# Editing a minibinder against a bacterial DUF488 domain-containing protein

Target, a bacterial DUF488 domain-containing protein: MAQHVHIKRAYEQADDADGYRVLIDRLWPRGVSKEDLPYDEWSKDLAPSPALRKWFGHKAENWAHFRDSYESELRTPEQKDRMRTLIKAAGGQKITLVYGAKDPDHNHALILAAELNRLY

Starting binder: NFFEEAWDGIDEFLLEFEDSFDARQAQAAASGSATPAERKAEAKRVYDAVFDMYQSFSRLMKELKRLQ

Structure prediction before any mutation:
Amino acid sequence: MAQHVHIKRAYEQADDADGYRVLIDRLWPRGVSKEDLPYDEWSKDLAPSPALRKWFGHKAENWAHFRDSYESELRTPEQKDRMRTLIKAAGGQKITLVYGAKDPDHNHALILAAELNRLY
Amino acid sequence: NFFEEAWDGIDEFLLEFEDSFDARQAQAAASGSATPAERKAEAKRVYDAVFDMYQSFSRLMKELKRLQ
Repeated sequence: MAQHVHIKRAYEQADDADGYRVLIDRLWPRGVSKEDLPYDEWSKDLAPSPALRKWFGHKAENWAHFRDSYESELRTPEQKDRMRTLIKAAGGQKITLVYGAKDPDHNHALILAAELNRLY
Repeated sequence: NFFEEAWDGIDEFLLEFEDSFDARQAQAAASGSATPAERKAEAKRVYDAVFDMYQSFSRLMKELKRLQ
């Protein structure tokens, strides 16, 4: 089954095949220039809340609770509306969520991509 | 370490600044004291300045690491 929403680290090379590129970090990724991080949209409001991000601290032992909490944040009516607006802005293109976090298995991009894919 | 602490400090400051600026933008919208075009222009100037600061800071951090 084809997925419409994919993820890519901000430090990987951008590619035309990425489609609609959406930066989903609340803060600009450390150490990358504006020229080296092309994006079509910066969706700060879809990032985890500052409190949840601070609590998580990128610690693996906190992952399960972080995932559940962020999923709950995303499933509010306001956040669902933002996600639907993002999908509409992409205009049928593939969406690539761009993120800075180092851990490929424990990051917010995975969760947001899954929630966005549910809306197709 | 020193580099991570410096980045952490800048990030924390900017998160508080962004929350304050977003609240100001929302208040201006609710009160009608600025048009949508005026709010967009102000936001662009402010966030361009934030980007410039981040780029300069990032460049400084790279230079300091090179000297190690």

All structures and binding effects described here were computed, not measured.

1. The first mutant carried K62F, in the binder's second helix. K62 had rested against target G31 and hydrogen-bonded to its backbone. The mutant scored below the starting design, which remained the template for further edits. No reliable binding pose emerged, possibly because phenylalanine could not replace the lysine's hydrogen bond.

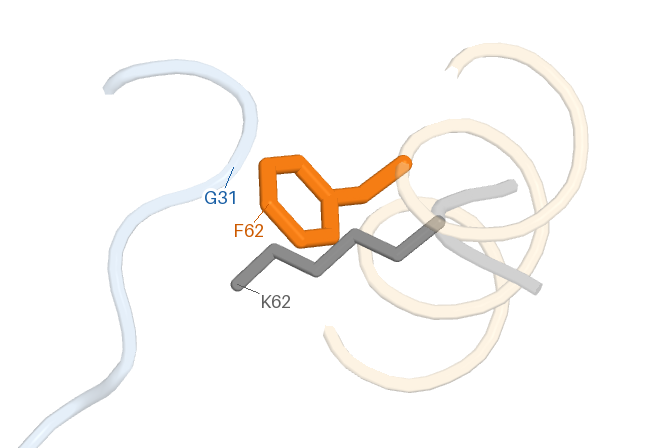
K62F beside target G31, with the old side chain in gray, the new one in orange and the target in blue. Only one of the repeated predictions is pictured each time, with dashes for its possible hydrogen bonds; the text follows the consensus of the predictions, so the two can differ.

2. E18Q neutralized a first-helix glutamate that had formed a salt bridge with target K44. Predicted affinity increased, and this mutant became the template. Q18 only grazed target R26 and L27, but binder L15 now met target R53, binder E16 paired with target K54, and binder D19 lay against target P50. Releasing the old bridge may have let the helix settle against this other patch.

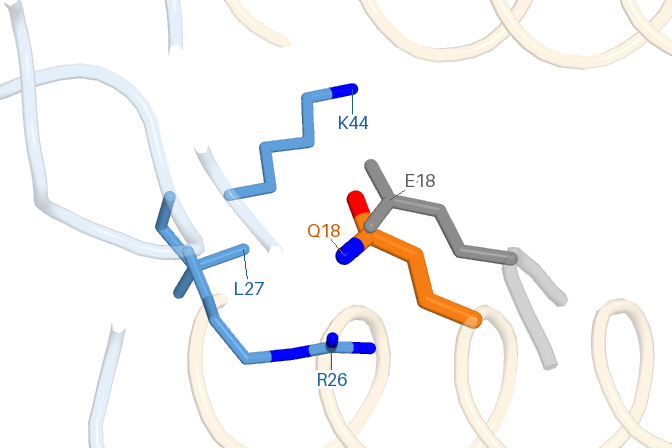
E18Q with target R26, L27 and K44.

3. D22S replaced a first-helix aspartate that had paired with target R26. The modelled interaction got weaker, so D22 stayed. Serine made no lasting contact, and although binder Q18 gained a hydrogen bond to the backbone of target R26, the recently acquired contacts with target P50, R53 and K54 disappeared. The aspartate probably helped hold the helix in position.

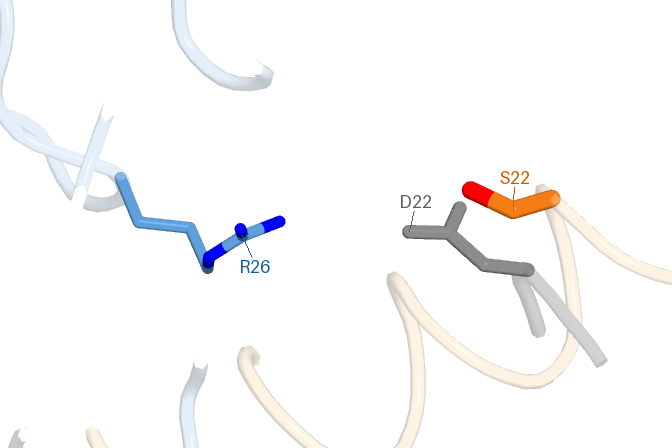
D22S beside target R26.

4. D8E/D11L changed two first-helix aspartates, both salt-bridged to target R30, with D11 also touching target L27. The mutant scored far below the template and was dropped. It could not be placed on the target with confidence. Removing a negative charge beside the arginine was a plausible cause, although the two edits' effects could not be separated.

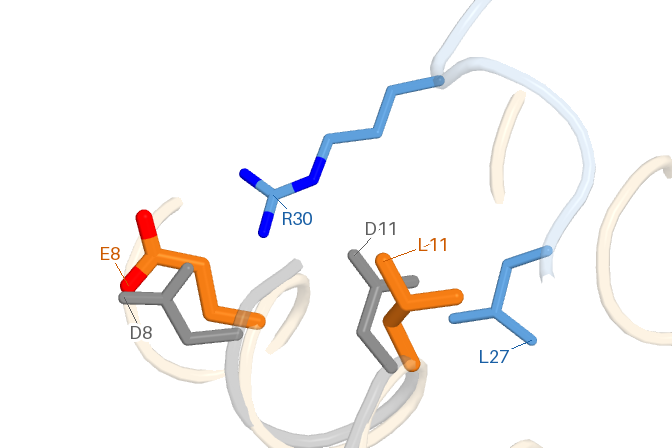
D8E/D11L laid onto the template's pose, with target L27 and R30.

5. D11E/Y54H altered both helices. Binder D11 had contacted target L27 and R30, while binder Y54 had lain against target W28 and hydrogen-bonded to its backbone. The mutant outperformed the template in silico, and both edits were carried forward. H54 preserved the tyrosine's contacts. E11 kept the aspartate's and also nestled against target R30, while binder L14 reached target L27. Glutamate's extra methylene may have improved the fit, but this pair alone could not assign the credit.

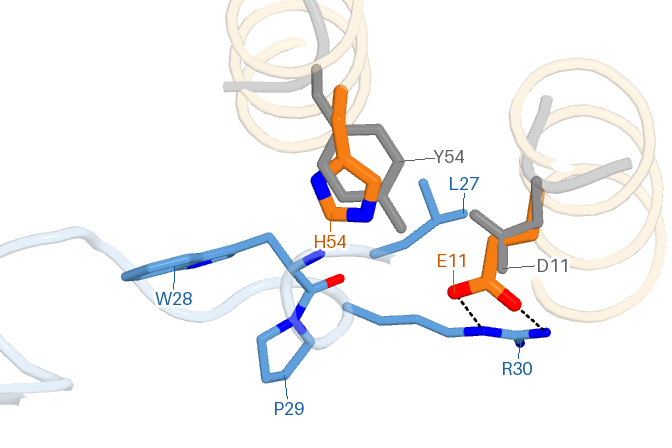
D11E/Y54H with target L27, W28, P29 and R30.

6. I10F/V46F enlarged a hydrophobic residue in each helix, neither in steady contact with the target. The pair was computed to be favorable, and the mutant became the template. Neither phenylalanine engaged the target, so contacts did not explain the gain. Better packing within the binder was one possibility.

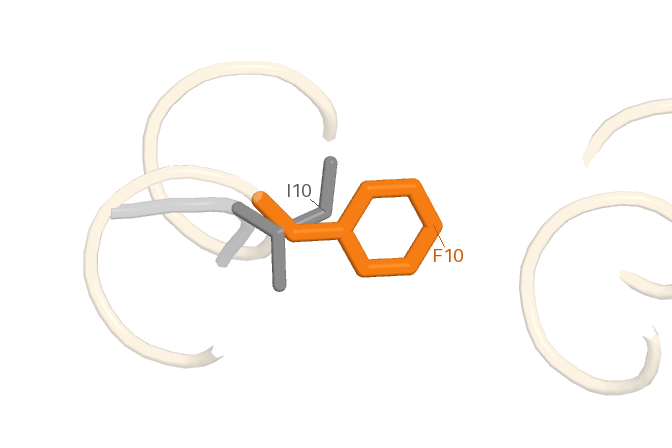
I10F, with no target residue near enough to be drawn.

7. D8F/Q18E removed one first-helix acid and restored another. D8 had paired with target R30, and Q18 had brushed target R26 and L27. Predicted affinity decreased, and neither edit was kept. F8 scarcely reached target R30, while binder E18, E4 and E11 gained bridges to target R26, R30 and R53, respectively. Binder D19, however, lost its bridges to target R53 and K54. The new pairings apparently did not make up for those lost.

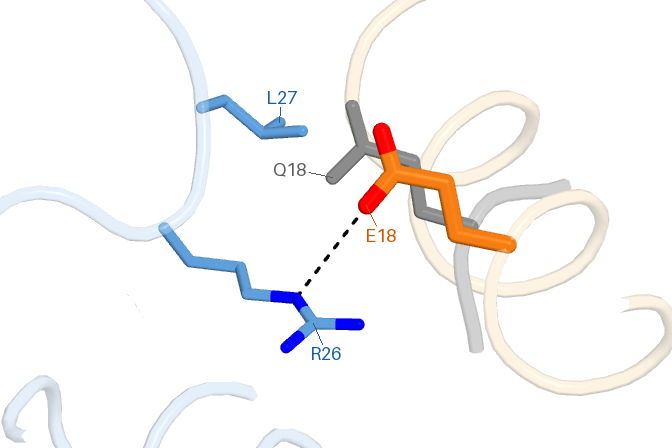
Q18E with target R26 and L27.

8. In W7Y/E16R, both edits fell in the first helix, where W7 had leaned on target R30 and E16 had paired with target K54. The modelled interaction got much weaker, leaving the template unchanged. Y7 still touched target R30, but R16 placed a positive charge near target K54. Binder H54 shifted from target W28 to L27, binder K62 lost its hydrogen bond to target G31, and binder Y47 gained one to target R26. Charge repulsion, the smaller ring or both may have disturbed the fit.

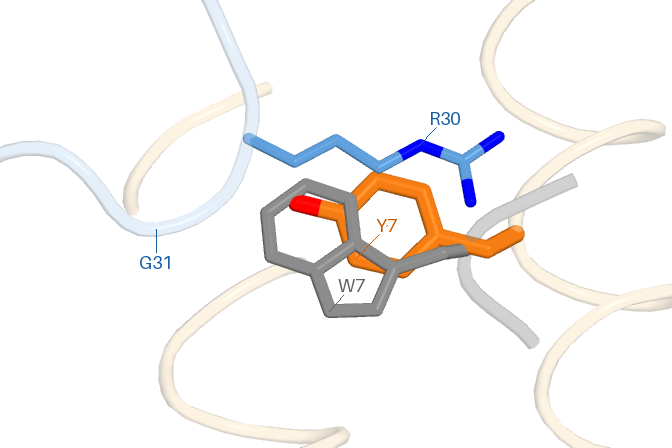
W7Y with target R30 and G31.

9. E11Y/D19W put aromatics in place of two first-helix acids. E11 had contacted target L27 and R30, while D19 had bridged target R26, R53 and K54 and touched P50. The pair was computed to be strongly unfavorable and was discarded. No dependable pose was found, probably because bulky, neutral rings were poor substitutes for carboxylates facing basic side chains.

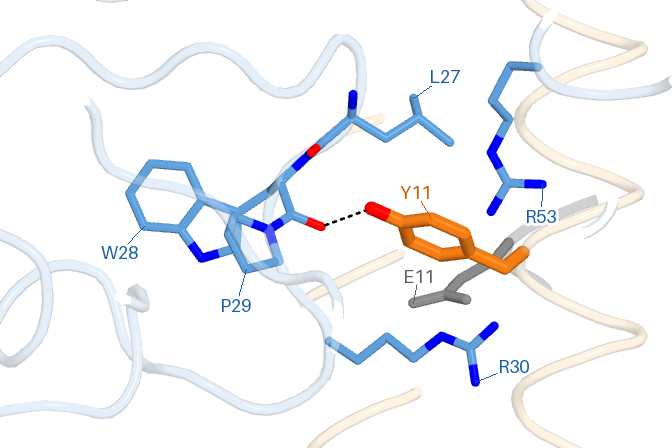
E11Y with target L27, W28, P29, R30 and R53.

10. E11D restored the original aspartate where glutamate had lain against target L27 and R30 and paired with the latter. The mutant underperformed in silico, so E11 remained. D11 kept the salt bridge and the contact with target L27 but lost the close packing against R30, and binder D19 parted from target K54. This single edit suggested that length mattered here as well as charge.

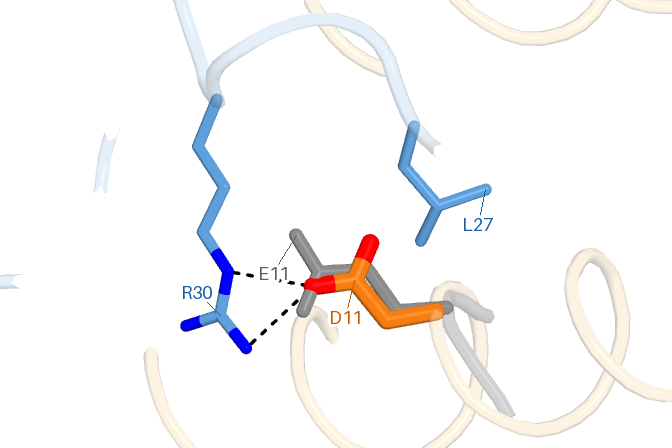
E11D with target L27 and R30.

11. D22E lengthened the first-helix acid paired with target R26. Predicted affinity was essentially unchanged, and the template was retained. E22 formed the same bridge, suggesting that this position needed the charge but accepted either length.

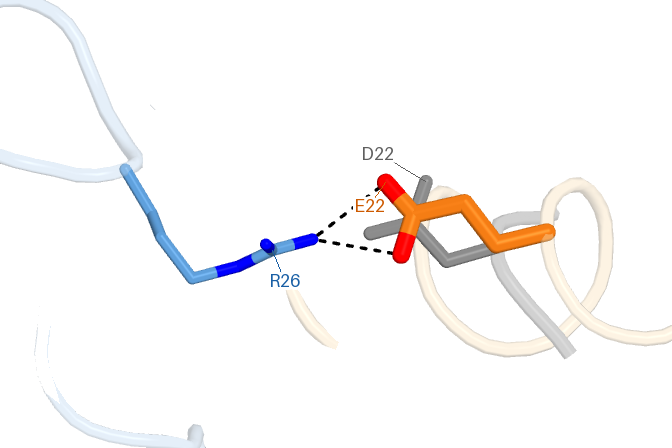
D22E beside target R26.

12. D22E/T35S again lengthened the partner of target R26, and also replaced a binder loop threonine that had no lasting target contact. The mutant scored about level with the template and was not adopted. E22 maintained the bridge and S35 stayed out of the interface, consistent with two conservative edits.

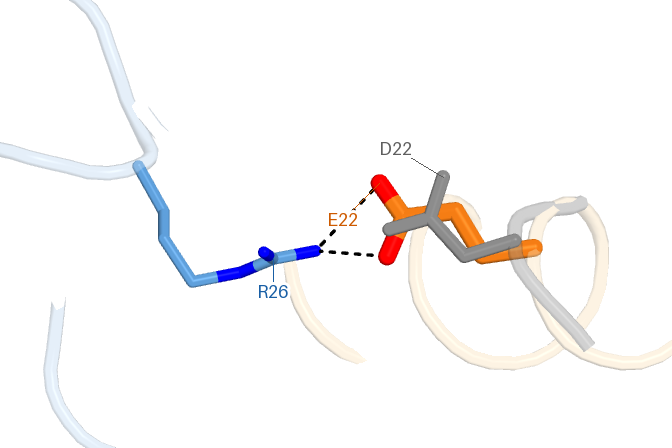
The D22E edit of D22E/T35S, with target R26.

13. W7S/E16Y replaced the tryptophan resting on target R30 and the glutamate paired with target K54. Predicted affinity decreased sharply, and the edits were set aside. S7 still touched target R30, but Y16 found no steady partner. Binder E11 lost its packing against target R30, and binder H54 came away from target W28. As in mutant 8, losing the large ring, the acid or both seemed to unsettle the second helix's contacts too.

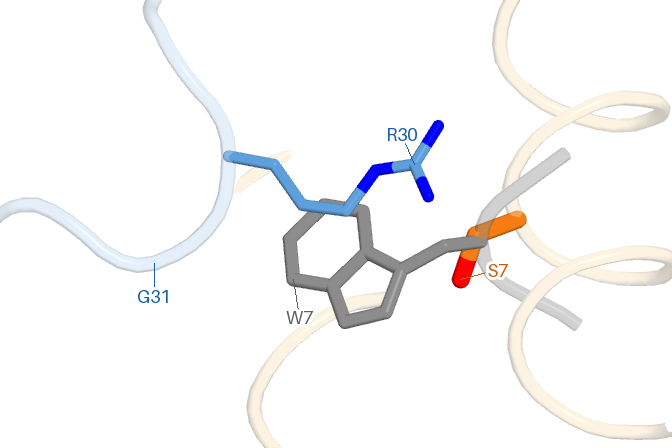
W7S with target R30 and G31.

14. A30E added an acid late in the first helix, where alanine had made no persistent target contact. The edit was computed to be roughly neutral and was not kept. Binder E30 likewise found no partner, suggesting that extra negative charge offered little away from the interface.

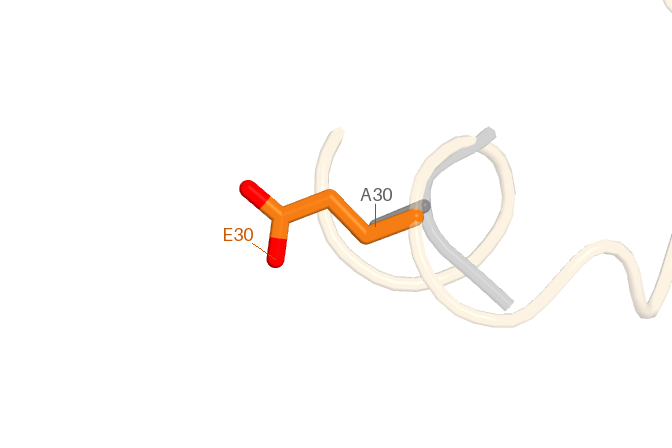
A30E, with no target residue close enough to show.

15. E11K reversed the charge of the glutamate that had touched target L27 and bridged target R30. The mutant scored below the template, which stayed in place. K11 retained only the contact with target L27. Binder E4 took over from D8 in pairing with target R30, and binder K62 lost hold of target G31. A positive side chain probably suited the neighboring arginine poorly.

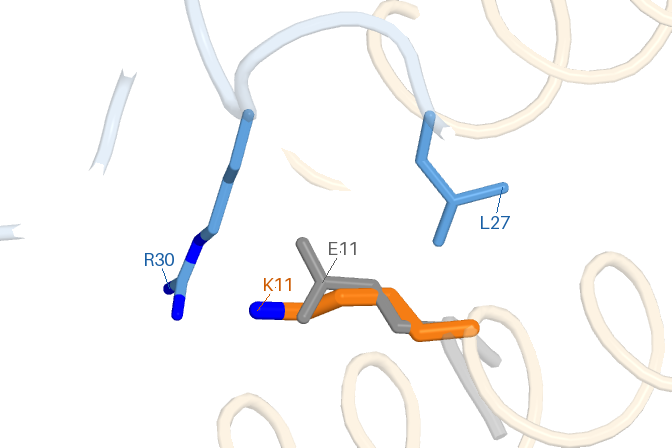
E11K with target L27 and R30.

16. D19K/F51L changed a residue in each helix. D19 had engaged target R26, P50, R53 and K54, and F51 had rested against target W28 and K34. The mutant underperformed in silico and was not carried forward. L51 kept those neighbors and added target W42, whereas K19 made no stable contact. Binder E16 and D22 lost their salt bridges, and binder L15 moved from target R53 to R26. Charge reversal seemed the likelier cause, though it was not tested alone.

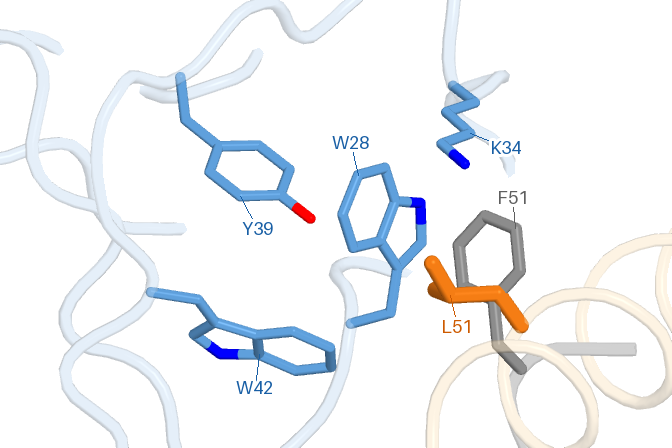
F51L with target W28, K34, Y39 and W42.

The best design was mutant 6, which carried I10F/D11E/E18Q/V46F/Y54H. It scored far above the starting binder, and its interface was predicted with confidence.

Final binder: NFFEEAWDGFEEFLLEFQDSFDARQAQAAASGSATPAERKAEAKRFYDAVFDMHQSFSRLMKELKRLQ

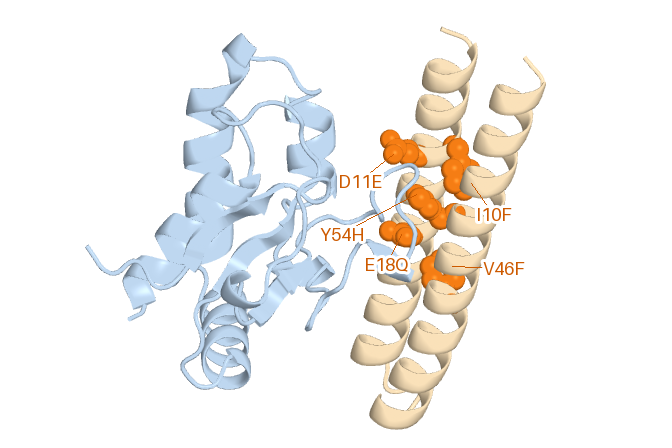
The final complex, with the target in pale blue, the binder in pale orange and side chains that differ from the start as orange spheres.

The predictions favored a first helix that presented acids to the target's basic residues: binder D8 and E11 to target R30, E16 to target K54, D19 to target R26, R53 and K54, and D22 to target R26. Glutamate was preferred at position 11, while either acid served at 22. Position 18 was the exception, where neutral glutamine scored above a salt-bridging glutamate.

Packing complemented these charges, with binder W7 against target R30 and binder L14 and L15 against target L27. On the second helix, Y47 met target K44, F51 and H54 covered target W28, and the polar side chains of H54, Q55 and K62 hydrogen-bonded to the target backbone at W28, V32 and G31, respectively. Phenylalanines at binder positions 10 and 46 were favored as a pair, despite making no steady target contact.

The predictions argued against lysine at binder position 11, serine at 22 and phenylalanine at 62. They also disfavored hydrophobic, aromatic or basic replacements for the acids at 8, 11, 16 and 19, and smaller residues at 7, although most of that evidence came from paired edits.